A single glutamate stands among the largely aromatic and aliphatic side chains of the site examined here, on a SnoaL-like domain-containing protein. The binder is a helical minibinder of 91 residues. All structures and effects on binding described below are computed predictions, and none has been measured.

The target sequence is: METPLAREDEPAAPGANASPGRHRMSPEREVQQVLARYVRAADARDGAAMSNLFTPDGQVETYYVHAGKPELIFVLSGREAIAHAVSNLMKPHPDRGWSHHTTYDLIIEVDGDRATIDAQFITYNVVGDARPAEGWPAGTLGVQGKITPIESGYYQPSLRQTEDGWKIARHRILMDMPMAIPGA

The starting binder is: MEEEVKEVLEKLKEIGIEEIVKEYMKMDIEEGSEAIFFTFLDNVGENISADVLREALKIILKGLGVSEEEIKEYLEYARMYYLIRSGNVPI

Each trial applies substitutions to the running best binder and is ranked against it.

The first trial combines R79L, R85V, N88D and I91Y. Binder Arg79 hydrogen-bonds to the backbone of target Ile73, Arg85 rests on target Lys91 and Pro92, and Asn88 grazes the surface. The binder's terminal Ile91 lies against target Leu76, Val86 and Met90, its backbone bonded to Tyr38. The variant ranks far lower, with no reliable bound model. Tyrosine may be too bulky at position 91, though any of the substitutions could be responsible.

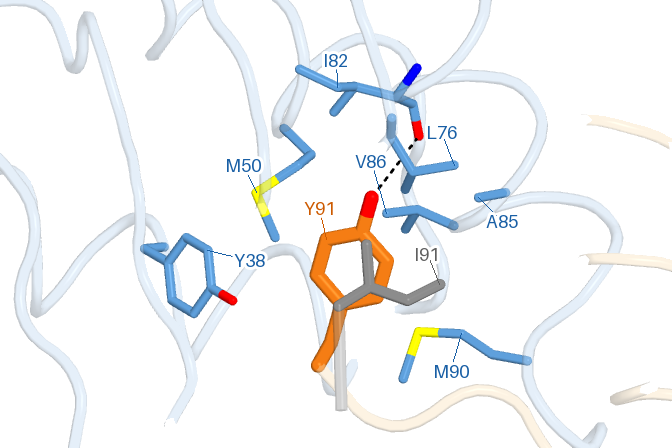
Binder I91Y is shown near target Tyr38, Leu76, Val86 and Met90, with the old side chain gray, the new one orange and target residues blue. These views use one predicted model apiece and draw its polar contacts as dashes; some don't hold up in repeat predictions, and the text doesn't count them.

Next come E34L, I84W, R85E and V89R. Binder Glu34 hydrogen-bonds to target His84, Ile84 sits among target Phe74, Leu89 and Met90, Arg85 meets target Lys91 and Pro92, and Val89 touches target Phe74 and Met179. This design also ranks far lower and cannot be placed with confidence. Crowding at position 84 and a charge on the nonpolar patch at 89 are plausible causes.

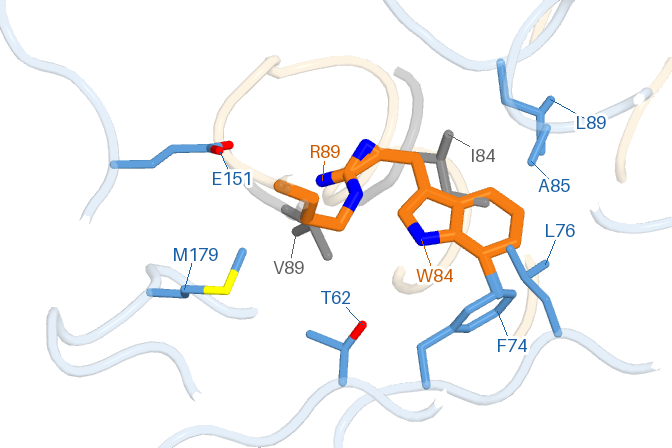
Binder I84W and V89R appear with target Phe74, Leu89, Glu151 and Met179.

The third trial makes L41V, R85Y, V89I and P90T. Binder Leu41 has no lasting target contact, Arg85 and Val89 sit as before, and Pro90 nestles against target Phe121, Glu151, Ile173 and Met175. The result ranks lower. Its placement is uncertain, so contacts cannot explain the loss.

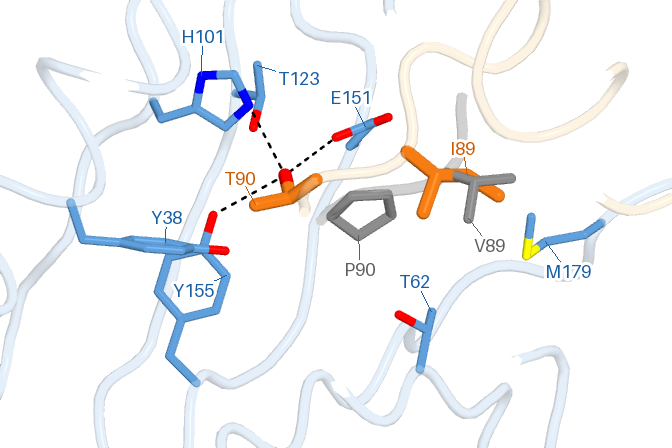
Binder P90T and V89I are drawn with target His101, Glu151, Tyr155 and Met179.

D28N and V89A alter binder Asp28, which lacks steady contact, and Val89, on target Phe74 and Met179. The pair ranks about level with the running best and is not kept. Binder Ala89 still touches target Phe74 and gains a backbone hydrogen bond to Glu151, while binder Pro90 slips from target Phe121 and Glu151. The gain may offset the lost packing.

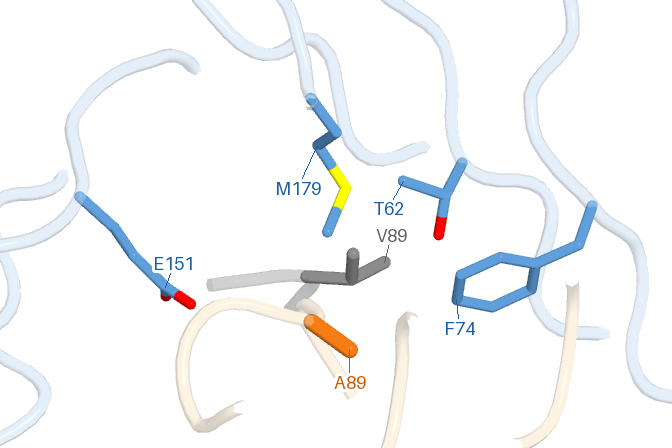
Binder V89A is shown beside target Thr62, Phe74, Glu151 and Met179.

F38N and V89E replace binder Phe38, which leans on target Leu89, and the same valine. This variant ranks lower and has no dependable pose. Both substitutions bring polar groups to nonpolar contacts, where shedding water is probably costly.

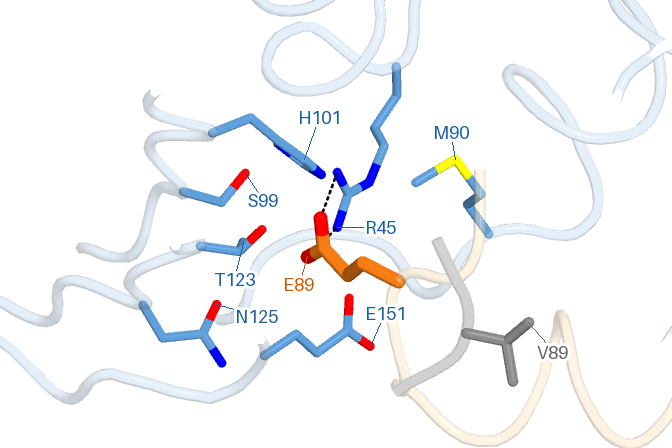
Binder V89E appears with target Arg45, His101 and Glu151.

In the sixth trial, D51T changes a binder aspartate that brushes target Pro182 and Gly183, and R85L removes the arginine beside target Lys91 and Pro92. The design ranks far lower, without a trustworthy complex. Position 85 may need arginine's combination of reach and a polar tip, although D51T could share the blame.

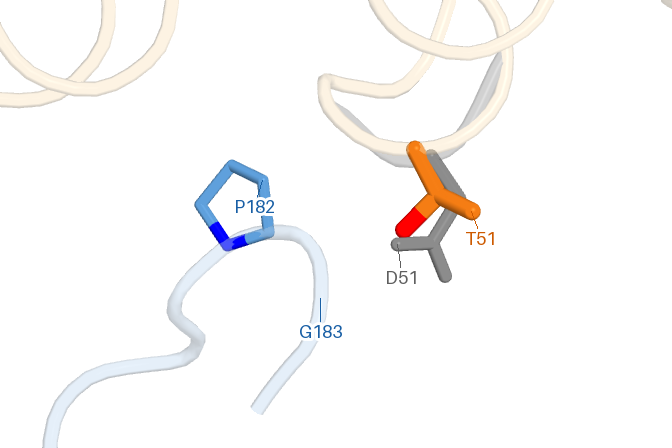
Binder D51T, laid onto the earlier design's pose, is shown near target Pro182 and Gly183.

R54T and I84Y follow, affecting binder Arg54, on target Pro182, and binder Ile84, among target Phe74, Leu89 and Met90. Together they rank far lower, and no bound arrangement is convincing. Like tryptophan earlier, tyrosine may fit poorly where a compact branched side chain sits.

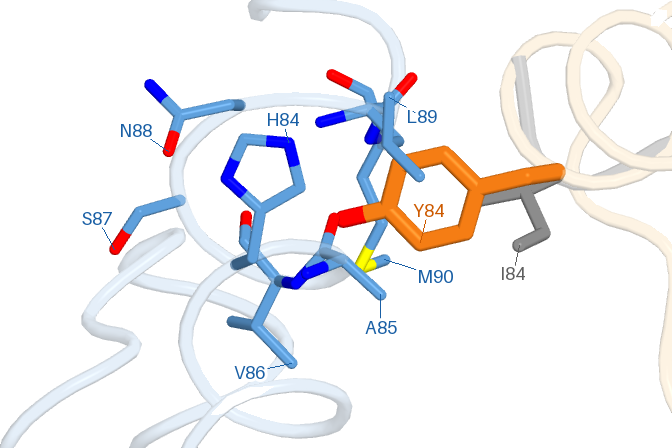
Binder I84Y, overlaid on the earlier design's pose, is drawn with target Ala85, Leu89 and Met90.

The eighth trial introduces E46R, Y82H, I84N and R85W. Binder Glu46 skims target Lys91, while binder Tyr82 makes no steady contact and Ile84 and Arg85 have their original partners. The ranking is far lower and the pose unresolved. Asparagine at 84 would give up hydrophobic packing, one possible cause among several.

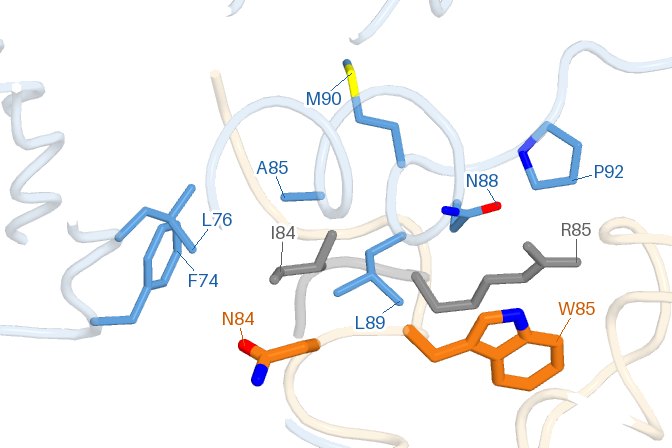
Binder I84N and R85W appear with target Phe74, Leu89, Met90 and Pro92.

Y81F is then paired with I84N. Binder Tyr81 and Ile84 both touch target Leu89. Again the variant ranks far lower, with no reliable placement. Losing a hydroxyl is the milder change, so suspicion falls on the asparagine, though it is not tested alone.

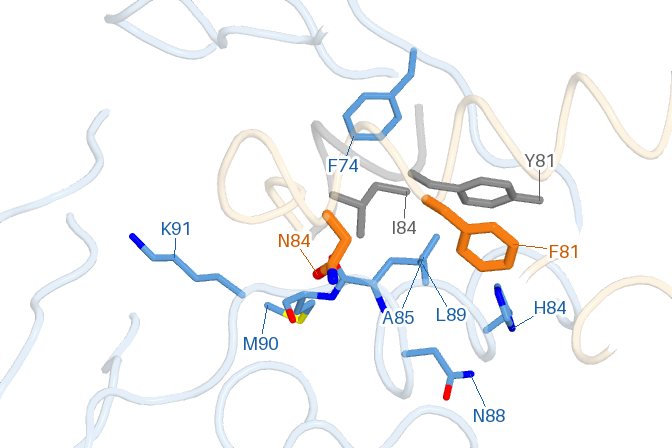
Binder I84N and Y81F are shown with target Phe74, Leu89 and Met90.

The tenth trial, still built on the starting design, makes K13D and P90D. Binder Lys13 has no persistent contact, and Pro90 lies against target Phe121, Glu151, Ile173 and Met175. The design ranks higher and becomes the running best, carrying both substitutions forward. Binder Asp90 keeps those neighbours and hydrogen-bonds to target His101 and Tyr155, with its backbone bonded to Thr62. Satisfying these polar groups probably outweighs the nearby negative charge of target Glu151. Elsewhere, binder Arg79 shifts its hydrogen bond from the backbone of target Ile73 to that of Pro182, binder Arg85 bonds to the backbone of target Asn88, and binder Leu83 leaves target Met179. A contribution from K13D cannot be excluded.

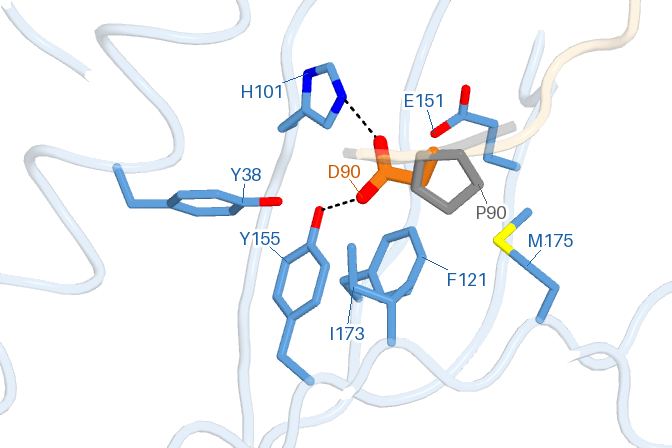
Binder P90D is drawn among target His101, Phe121, Glu151 and Tyr155.

M80Y and D90A replace binder Met80, which touches target Phe74, and the aspartate bonded to target His101 and Tyr155. This pair ranks far lower. Binder Ala90 retains some packing and forms a backbone bond to target Glu151, but the aspartate's hydrogen bonds vanish. Binder Tyr80 makes no steady contact, and Ile84 loses target Phe74. Either the polar or the nonpolar losses could explain the drop.

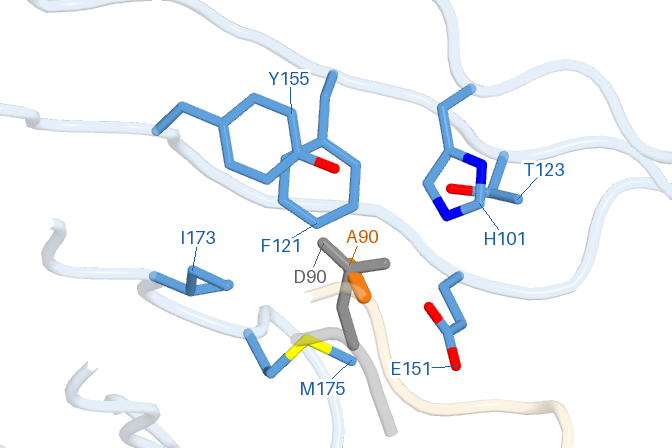
Binder D90A appears with target His101, Phe121, Glu151 and Tyr155.

The twelfth trial joins M25Q, at a binder methionine without steady contact, to R54H, at the arginine on target Pro182. It ranks higher, and both substitutions enter the running best. Binder His54 touches target Gly183 as well as Pro182. Its flat ring may suit this loop, but the contact change is small and M25Q may also matter.

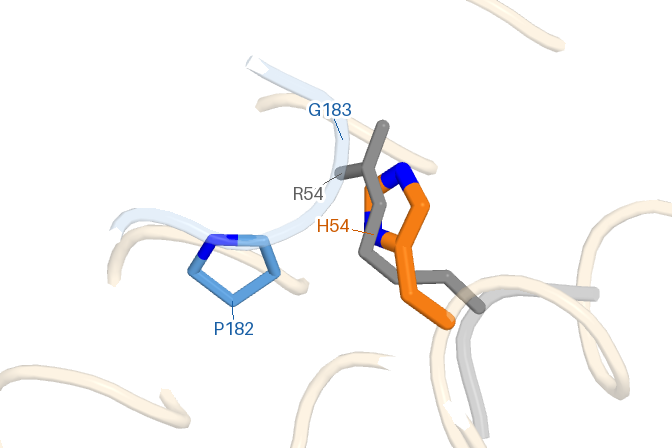
Binder R54H is shown beside target Pro182 and Gly183.

L83V and R85W come next. Binder Leu83 now only grazes the target around Phe74, while binder Arg85 bonds to the backbone of target Asn88 and touches Pro92. The variant ranks lower. This is despite binder Val83 packing against target Ile73, Phe74, Met179 and Ile181, and a new salt bridge from binder Glu46 to target Lys91. Binder Trp85 meets target Lys91 and Pro92 but lacks the hydrogen bond, and binder Asp90 loses its bond to target Thr62 and its packing with Glu151 and Met175. The added contacts apparently do not repay these losses.

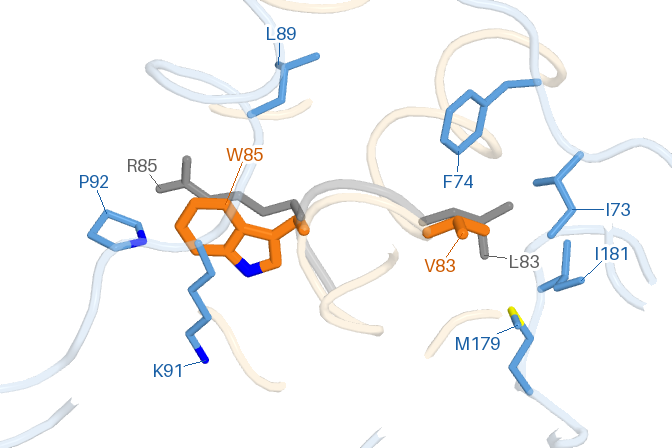
Binder L83V and R85W are drawn with target Phe74, Lys91, Pro92 and Met179.

Y82W and D90I alter binder Tyr82, in faint contact with target Pro182, and binder Asp90, bonded to target Thr62, His101 and Tyr155. The result ranks far lower. Binder Trp82 has no steady partner, and Ile90 touches only target Phe74, which binder Ile91 loses. As with alanine, a nonpolar side chain seems unable to replace the aspartate's hydrogen bonding.

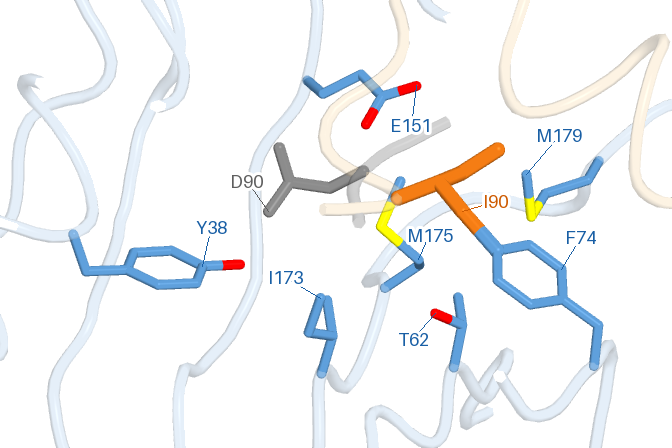
Binder D90I appears with target Thr62, Phe74, Glu151 and Ile173.

The fifteenth trial makes V44L, N47D, S49P and Y81F. Of the binder residues replaced, only Tyr81 has a steady contact, with target Leu89. The design ranks higher, and all four substitutions are kept. Binder Phe81 stays on target Leu89, while binder Ala50 leaves target Pro182, so contacts do not explain the gain. That Y81F is tolerated here further implicates I84N in their earlier pairing.

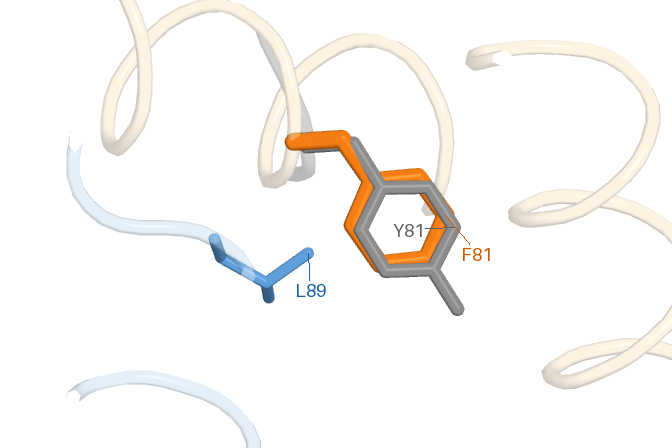
Binder Y81F is shown against target Leu89.

This design is the overall best, ranking far higher than the start, with a confidently predicted interface. It carries K13D, M25Q, V44L, N47D, S49P, R54H, Y81F and P90D.

Its sequence is: MEEEVKEVLEKLDEIGIEEIVKEYQKMDIEEGSEAIFFTFLDNLGEDIPADVLHEALKIILKGLGVSEEEIKEYLEYARMFYLIRSGNVDI

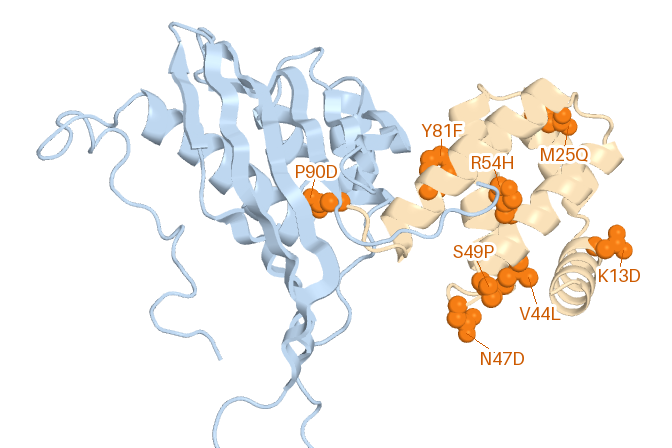
The final complex shows the target in pale blue and the binder in pale orange, with side chains that differ from the start as orange spheres.

The predictions favor a binder whose last helix and terminal loop carry the interface. They prefer aspartate at position 90, bonding to target His101 and Tyr155, flanked by compact hydrophobic residues: valine or alanine at 89 and isoleucine at 91. Binder Ile84, supported by Phe38, Met80 and Phe81, covers the patch formed by target Phe74, Leu89 and Met90. Around this core, the favored design has Glu34 bonded to target His84, His54 against target Pro182, and Arg85 reaching the backbone of target Asn88.

The predictions disfavor alanine, isoleucine or threonine at binder position 90, aromatic or polar residues at 84, charge at 89 and the tested replacements of Arg85. Because substitutions always come in groups, these preferences are inferred from recurring patterns, and they suggest that extra packing is not worth the loss of well-placed hydrogen bonds.